Client: The surface in question belongs to a thiamine-binding protein domain-containing protein from Aerococcaceae. A nanobody covers one helix and the strands and loops beside it, where a greasy patch is edged with acidic residues. Numbering runs sequentially along each chain as shown.

Target: MHCSIALQILPQYVDEKKLLEVVDKVIRYLESQVSPENITVSPFETTLQGDYDDLMALLKKAIQLAGEDGVEIFANVKVSYCEKGDVLTIEDKLSPYRD

Starting binder: QVQLQESGGGLVQAGGSLRLSCAASGNISSIFSMGWYRQAPGKERELVASIIMEINILYADSVKGRFTISRDNAKNTVYLQMNSLKPEDTAVYYCAAKSFYWSRDEKKFVEAYEYWGQGTQVTVSS

A model of the two together, with the target as the first chain:
Amino acid sequence: MHCSIALQILPQYVDEKKLLEVVDKVIRYLESQVSPENITVSPFETTLQGDYDDLMALLKKAIQLAGEDGVEIFANVKVSYCEKGDVLTIEDKLSPYRD
Amino acid sequence: QVQLQESGGGLVQAGGSLRLSCAASGNISSIFSMGWYRQAPGKERELVASIIMEINILYADSVKGRFTISRDNAKNTVYLQMNSLKPEDTAVYYCAAKSFYWSRDEKKFVEAYEYWGQGTQVTVSS
């Protein structure tokens, strides 16, 4: 596991009911895309873990889904990344141009 | 269990200012929103201002531009700065907090609890 993100979707200029509708929709989408052990949902944010490229693709789709129908979205995103788990530690350090 | 304690109410002249405070204690980790409601005699309780998901702020149209809600996360305290007060702002002001949880079975946030303070009187003299 080499990446986690924490995503907070904040629909703008909507009431509480609409805010929950948008957030619920996005979380349902995310839960359909990852195994339960790779997603944690709280009132403040949703945390995902997995492959970096997969998570960035999910982030893009989540924001676009939240903003459909013209809802303005402010999103807070925290990213934690560490390249590991494929024994890249030693050999990747010997190949500095392979970033 | 969440406990809410309001303070800062009182009597003030029209055009004056007051700042209300609402301190939250107890099991606050699941609180989705905190805010202020008011109830004038013979009227239904109405939303004044709220903070949702720590950053989304809503105001009633009647207070927009005069009132400012803010939060001090370190103290788990929400403030309502009330400026340019009018006699129509006279009411009991209540702090409220709502907690939610994500239901995997229902695929939505479900309201778990709604917490209310005891209220603080704000009286604006003409």

What holds the two together at the start?

Consultant: Mostly the binder's CDR2 and CDR3. In CDR2, I52, M53 and I55 lie against the target's L10, E16 and L19, while the N56 side chain hydrogen-bonds to the backbone of target P11. In CDR3, F109 fills a greasy patch around target L20, V23, I27 and V41, and W102 covers target I27 and R28 and hydrogen-bonds to target E31. K98 forms a salt bridge with target E16. F32 in CDR1 adds contacts with target L19 and L20. All of this, and every verdict on binding that follows, is read from predicted structures; nothing has been measured.

Client: Trial 1 is S29E + R104K + K107R + F109R, one edit in CDR1 and three in CDR3. Does it raise, lower or preserve binding?

Consultant: It is predicted to lower binding, by a large margin, so the working design stays as it was. F109 packs on six target residues, most of them greasy, and its backbone hydrogen-bonds to target D24. With the edits in, the model no longer places the binder with confidence, so no new contacts can be described. Putting a charge where F109 meets greasy residues probably hurts, but four edits came together and none can be blamed alone.

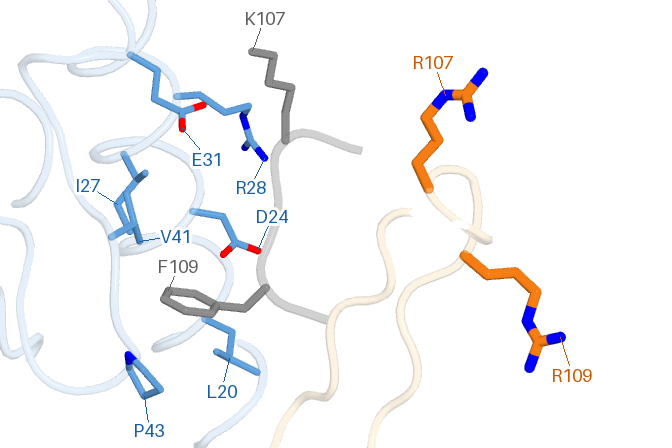
F109R and K107R near target L20, D24, I27, R28, E31, V41 and P43, with the old side chains gray, the new ones orange and the target's residues blue. Each close-up shows one of several predicted models, with close polar atoms joined by dashes; some don't hold up in repeat predictions, and the text doesn't count them.

Client: Trial 2 is I55E in CDR2 + K108R in CDR3. Does that give the target a stronger partner than the working design?

Consultant: No, a much weaker one by prediction, and neither edit is kept. Before the change, I55 packs on target L10 and K108 on target D24. Afterwards the binder has no reliable placement. K108R keeps its positive charge and I55E alters a single contact, so the contacts don't explain so large a drop.

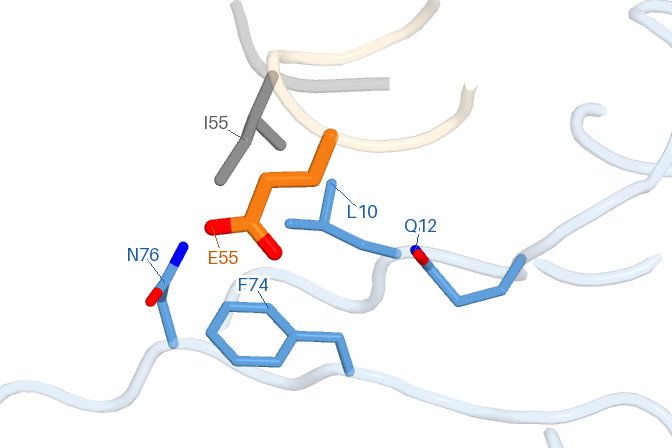
I55E near target L10, Q12, F74 and N76.

Client: Trial 3 is I28V in CDR1 + F100Y, F109L and E111K in CDR3. Is the complex more or less stable?

Consultant: More stable, according to the prediction, and all four edits join the working design. Y100 still packs on target L20 and now hydrogen-bonds to target E16. L109 touches less than F109 did, keeping target L20 and V23 and the backbone hydrogen bond to target D24. Positions 28 and 111 have no steady target contact before or after. The tyrosine's added polar group beside an acidic residue is a likely help, though the trial doesn't isolate it.

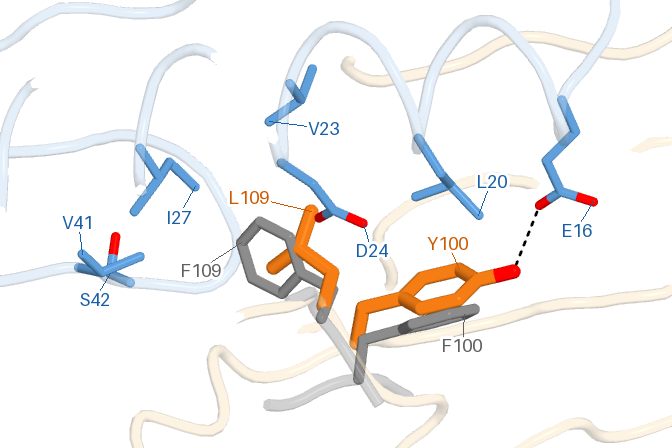
F109L and F100Y near target E16, L20, V23, D24, I27, V41 and S42.

Client: Trial 4 is S30A in CDR1 + N56F and L58N in CDR2 + R104K in CDR3. What happens to binding?

Consultant: The prediction has it lowered, so the working design is unchanged. N56 gives up its hydrogen bond to the backbone of target P11, and F56 packs on target Q12 instead. L58 had packed on target V14 and D15; N58 only grazes D15. R104 had a salt bridge with target E31, which K104 hardly meets. Position 30 brushes target F44 either way. The likely cause is the summed loss at 56, 58 and 104, which can't be divided among them.

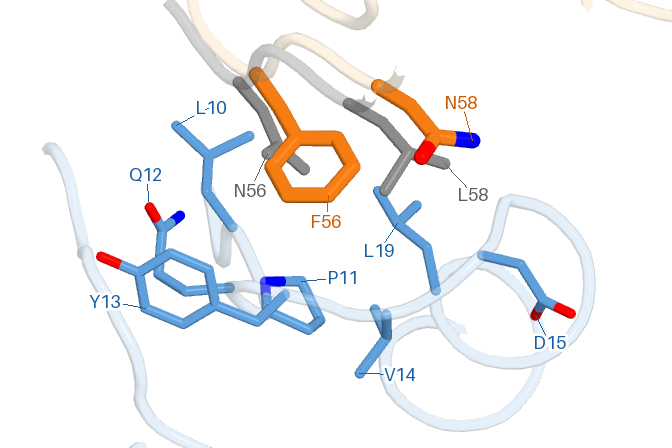
N56F and L58N near target L10, P11, Q12, Y13, V14, D15 and L19.

Client: Trial 5 is F32Y in CDR1 + I52V in CDR2. A stronger partner than the working design?

Consultant: No, a far weaker one, as modelled, and both edits are dropped. F32 and I52 each pack on target L19, and the edited binder has no dependable position on the target. One edit adds a hydroxyl and the other trims a greasy side chain. Both are small changes, and the contacts alone don't account for the size of the loss.

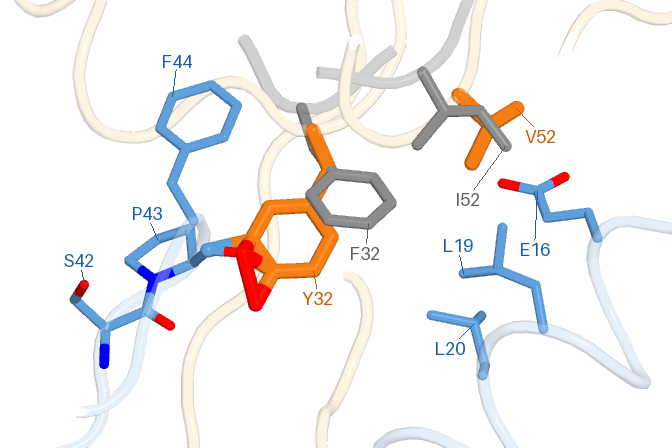
F32Y and I52V near target E16, L19, L20, S42, P43 and F44.

Client: Trial 6 is I31L in CDR1 + L58G in CDR2 + Y100F and L109I in CDR3. More stable or less?

Consultant: Less stable, by prediction, and the working design stands. F100 loses the hydrogen bond to target E16 and shifts from target L20 to P43. G58 has no side chain to pack on target V14 and D15. I109 keeps target L20 and its backbone bond to target D24 but trades V23 for packing on D24. Position 31 grazes target F44 as before. The losses at 58 and 100 are the plainest candidates, though they aren't separated.

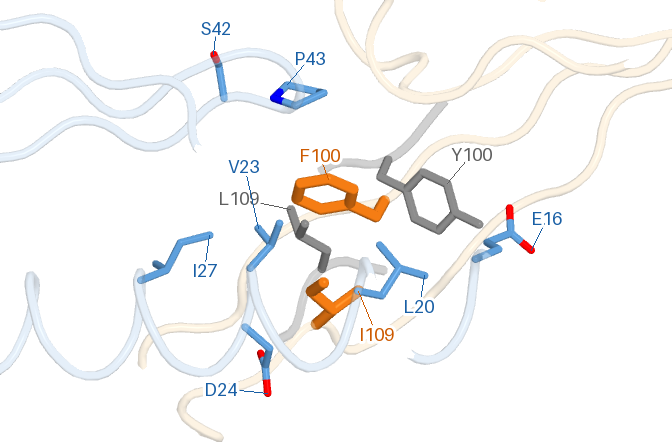
L109I and Y100F near target E16, L20, V23, D24, I27, S42 and P43.

Client: Trial 7 is N56V + L58V, both in CDR2. Does binding go up, go down or hold?

Consultant: It is predicted to go up, and both valines are carried forward. V56 gives up the hydrogen bond to the backbone of target P11 and packs on target L10 and L19 instead. V58 only skims target V14, so it contributes less than L58 did. Elsewhere, F32 gains target P43 and M53 gains L19, while L109 loses V23. A greasy side chain between two leucines probably repays the lost hydrogen bond.

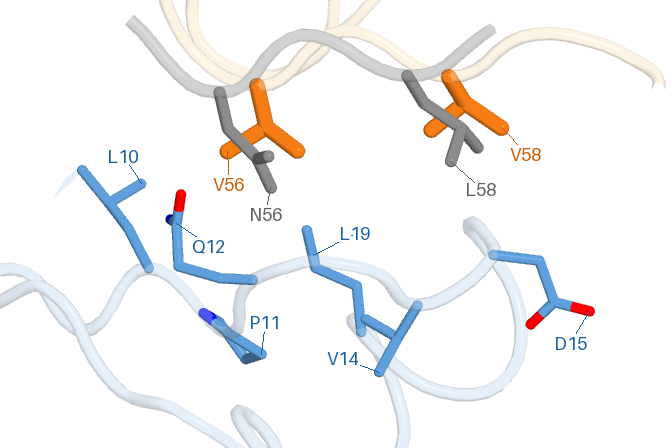
N56V and L58V near target L10, P11, Q12, V14, D15 and L19.

Client: Trial 8 is M34I in CDR1 + K108R in CDR3. Does the target get a stronger partner?

Consultant: Yes, a stronger one by prediction, and both edits are kept. The contacts say little about why. Position 34 has no steady target contact before or after, and R108 lightly touches target D24 and R28 where K108 had packed on D24. L109 gains target P43, while W102 loses R28.

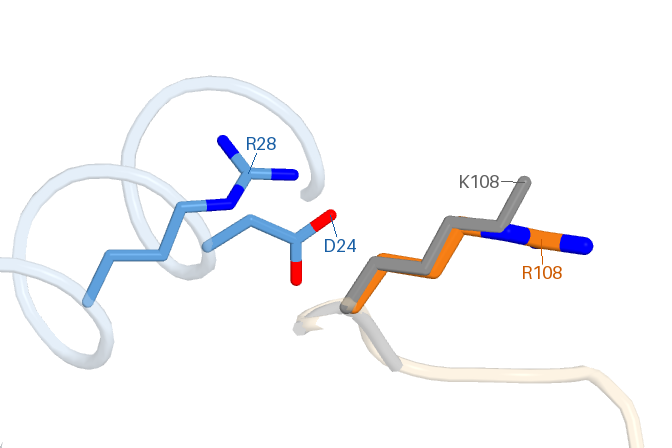
K108R near target D24 and R28.

Client: Trial 9 is I52R in CDR2 + L109G in CDR3. What does that do to the complex?

Consultant: It is expected to be far less stable, and neither edit is kept. I52 packs on target E16 and L19, and L109 on target L20 and P43. The model finds no trustworthy pose for the variant. Both edits remove a greasy side chain from a greasy contact, one for a charge and the other for nothing at all, which probably explains much of the loss between them.

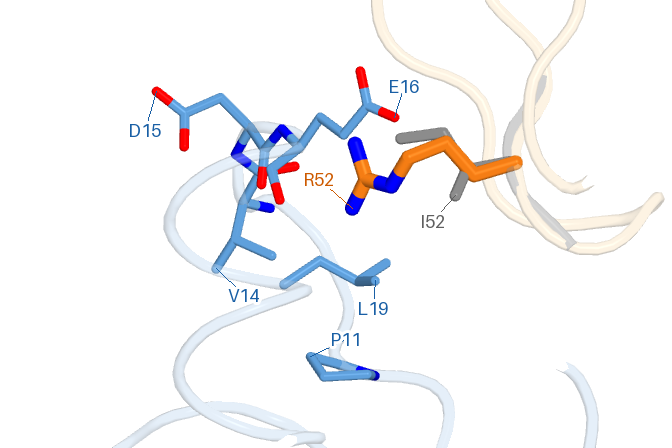
I52R near target P11, V14, D15, E16 and L19.

Client: Trial 10 is I55R, V56F and I57L in CDR2 + R108K in CDR3. Raised, lowered or preserved?

Consultant: Lowered, and heavily, in the prediction; the working design holds. I55 packs on target L10, and V56 on target L10 and L19. I57 has no steady target contact, and R108 only grazes target D24 and R28. The variant's placement is too uncertain to read. Charge at 55 and bulk at 56 both alter the side chains around L10, so they are the likelier sources, but the trial doesn't split them.

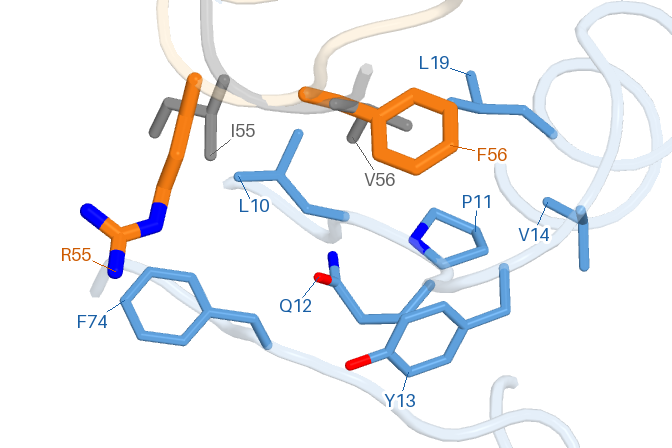
V56F and I55R near target L10, P11, Q12, Y13, V14, L19 and F74.

Client: Trial 11 is Y100W + R104Y, both in CDR3. A better partner than the working design?

Consultant: No, a much weaker one by prediction, and both edits are set aside. Y100 hydrogen-bonds to target E16 and packs on target L20, while R104 forms a salt bridge with target E31. No confident arrangement replaces these. Tyrosine at 104 carries no positive charge to pair with E31, a probable cost, though the tryptophan may share the blame.

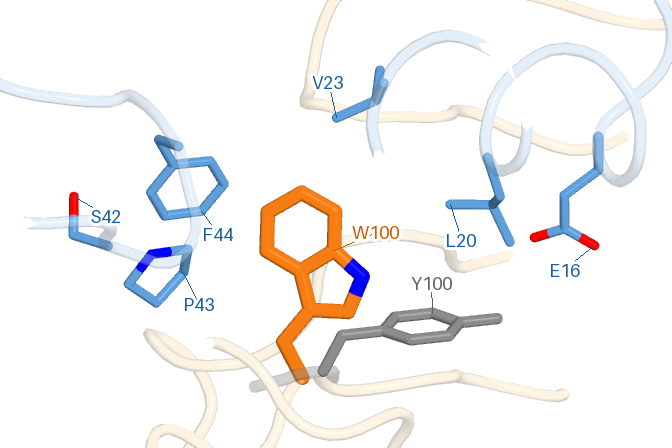
Y100W near target E16, L20, V23, S42, P43 and F44.

Client: Trial 12 is S29F in CDR1 + L109T in CDR3. Does the complex gain or lose stability?

Consultant: It loses a great deal, on the model's account, and the working design is untouched. S29 merely brushes target F44. L109 packs on target L20 and P43, with its backbone bonded to target D24. The edited binder can't be placed reliably. Threonine is smaller and more polar than leucine, so it probably suits that greasy spot poorly, but S29F isn't ruled out.

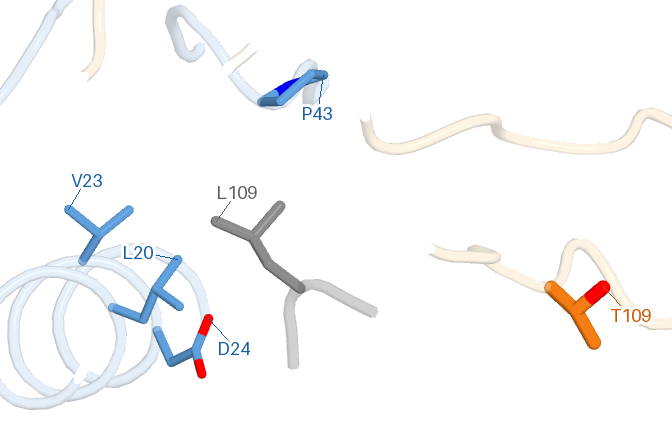
L109T near target L20, V23, D24 and P43.

Client: Trial 13 is I52L in CDR2 + Y100L in CDR3. What is the effect on binding?

Consultant: A predicted lowering, so neither leucine is kept. L52 holds target E16 but loses L19. L100 loses the hydrogen bond to E16 and only grazes target L20 and P43. F32 and L109 also lose P43, and S33 loses its own hydrogen bond to E16, while W102 regains target R28. The missing polar group at 100 is a likely part of the cost, with I52L mixed in.

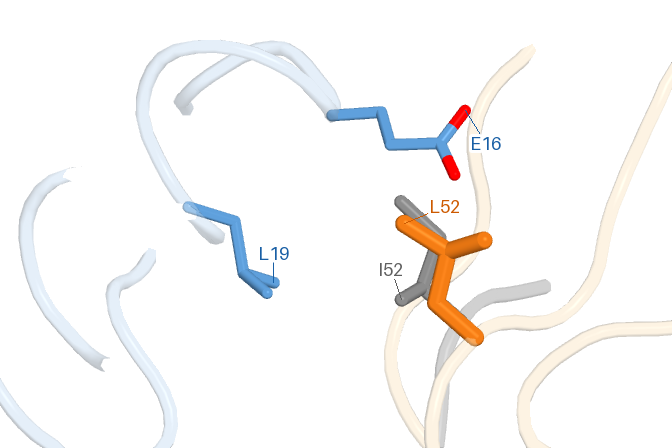
I52L near target E16 and L19.

Client: Trial 14 is F32Y in CDR1 + V56I in CDR2. Does this make a stronger partner?

Consultant: No, a far weaker one is predicted, and the working design remains. F32 packs on target L19, L20 and P43, and V56 on target L10 and L19. The new pose can't be trusted. F32Y was also in trial 5, with a different companion and a similar fall, so a polar hydroxyl on this greasy patch comes under suspicion, without proof.

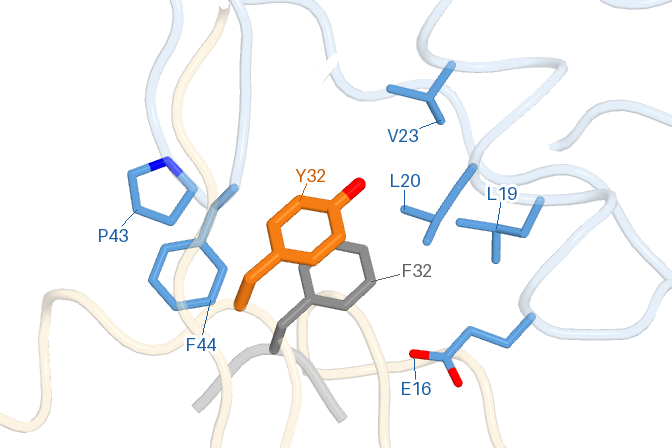
F32Y near target E16, L19, L20, V23, P43 and F44.

Client: Trial 15 is S33L in CDR1 + I55E in CDR2. More stable or less?

Consultant: More stable, by prediction, and both edits enter the working design. L33 swaps a hydrogen bond with target E16 for packing on it. E55 still packs on target L10 and gains a hydrogen bond to target N76, a polar partner that isoleucine's side chain can't bond to and a probable source of the gain. L109 also regains target V23. I55E did badly in trial 2, in a different background and with K108R beside it; the contacts don't settle why it fares differently here.

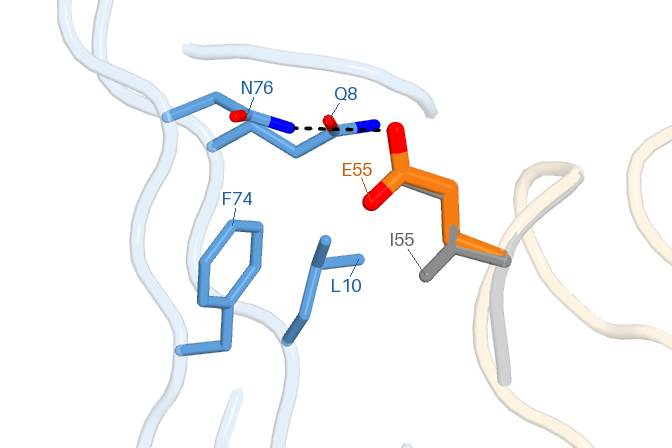
I55E near target Q8, L10, F74 and N76.

Client: Trial 16 is L33S in CDR1 + D105S in CDR3. Does binding rise, fall or stay level?

Consultant: It falls, in the prediction, so L33 and D105 stay. S33 recovers the hydrogen bond to target E16 but loses leucine's packing there. D105 has no steady target contact before or after. The packing may be worth more than the bond, although D105S could also play a part.

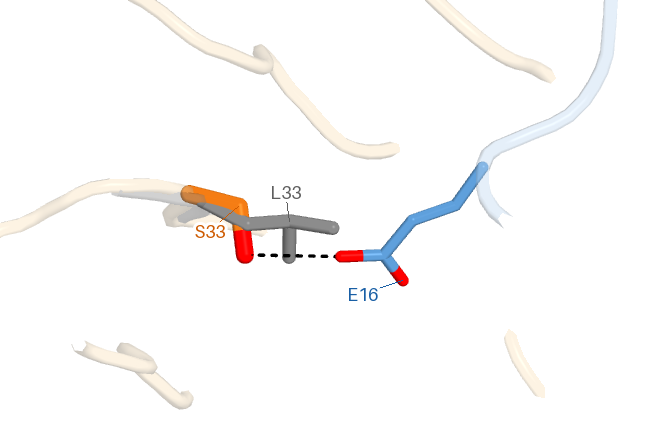
L33S near target E16.

Client: Trial 17 is I52F, E55Y and V56I in CDR2 + R108G in CDR3. Stronger than the working design?

Consultant: No, much weaker as computed, and none of the four is kept. I52 packs on target E16 and L19, E55 on L10 with a hydrogen bond to N76, and V56 on L10 and L19. The variant gives no settled pose. Three neighboring contacts change at once, probably too much for one small patch, but no single edit stands out.

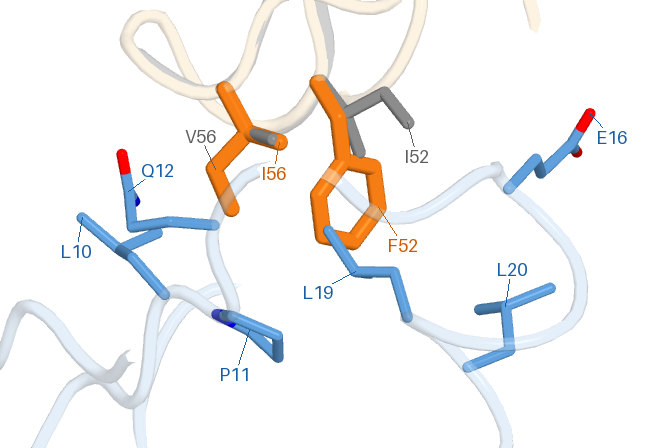
I52F and V56I near target L10, P11, Q12, E16, L19 and L20.

Client: Trial 18 is Y100N + K107S, both in CDR3. How does the complex fare?

Consultant: Far less stable, by prediction, and both edits are rejected. Y100 bonds to target E16 and packs on target L20; K107 packs on target R28 and hydrogen-bonds to it through its backbone. The model can't seat the variant confidently. Asparagine is polar but has no aromatic ring to cover L20, a likely loss, with K107S as a second suspect.

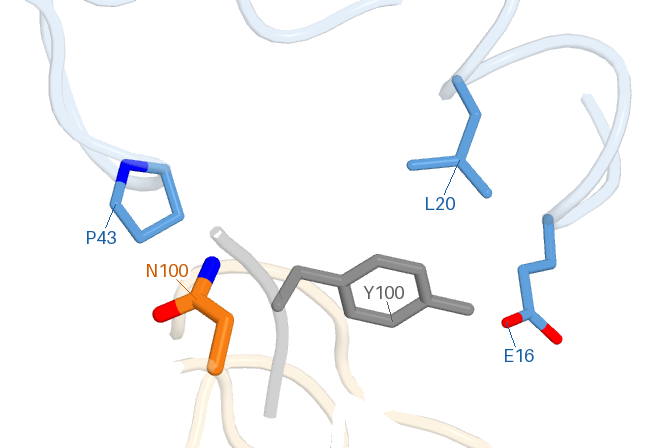
Y100N near target E16, L20 and P43.

Client: So which design is the overall best?

Consultant: The working design as trial 15 left it. It is predicted to bind far better than the start, and it differs by I28V + S33L + M34I + I55E + N56V + L58V + F100Y + K108R + F109L + E111K.

Final binder: QVQLQESGGGLVQAGGSLRLSCAASGNVSSIFLIGWYRQAPGKERELVASIIMEEVIVYADSVKGRFTISRDNAKNTVYLQMNSLKPEDTAVYYCAAKSYYWSRDEKRLVKAYEYWGQGTQVTVSS

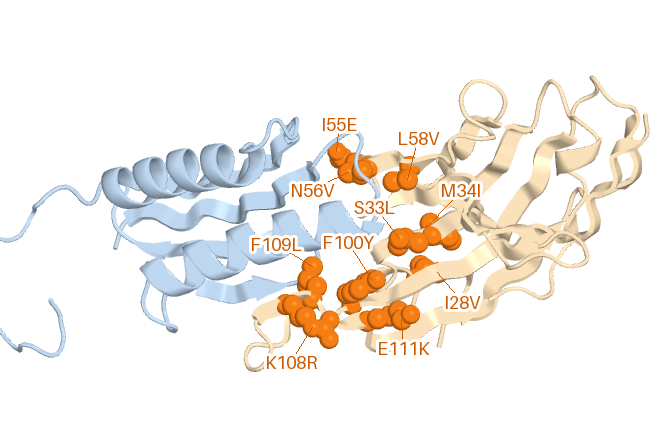
The whole final complex, with the target pale blue, the binder pale orange and the side chains that differ from the start shown as orange spheres.

Client: What does this target want from a binder?

Consultant: The predictions favor greasy side chains over the target's L10, L19 and L20, with polar or charged groups placed to meet its E16, N76 and E31.

In CDR1, they favor phenylalanine at 32, since tyrosine sat in two heavy losses, and, more tentatively, leucine at 33. In CDR2, they favor isoleucine at 52, where valine, arginine, leucine and phenylalanine all came in losing trials, and valine at 56, where phenylalanine and isoleucine each lost twice. A modest greasy residue seems to suit 58 better than asparagine or glycine. Glutamate at 55 can reach N76, but its mixed history makes it dependent on context.

In CDR3, tyrosine at 100 both bonds to E16 and covers L20; phenylalanine, tryptophan, leucine and asparagine all appeared in losing trials. Leucine at 109 suits the patch around L20, while arginine, glycine and threonine there coincided with large losses and isoleucine with a smaller one. Keeping arginine at 104 and lysine at 107 is the safer reading. K98, paired with E16, and W102, spread from D24 to V41, look important but were never varied.

What to avoid, on these predictions, is charge or lost bulk at 52 and 109, and several changes at once in the CDR2 patch. Most edits traveled in company, so these are leanings, not rules.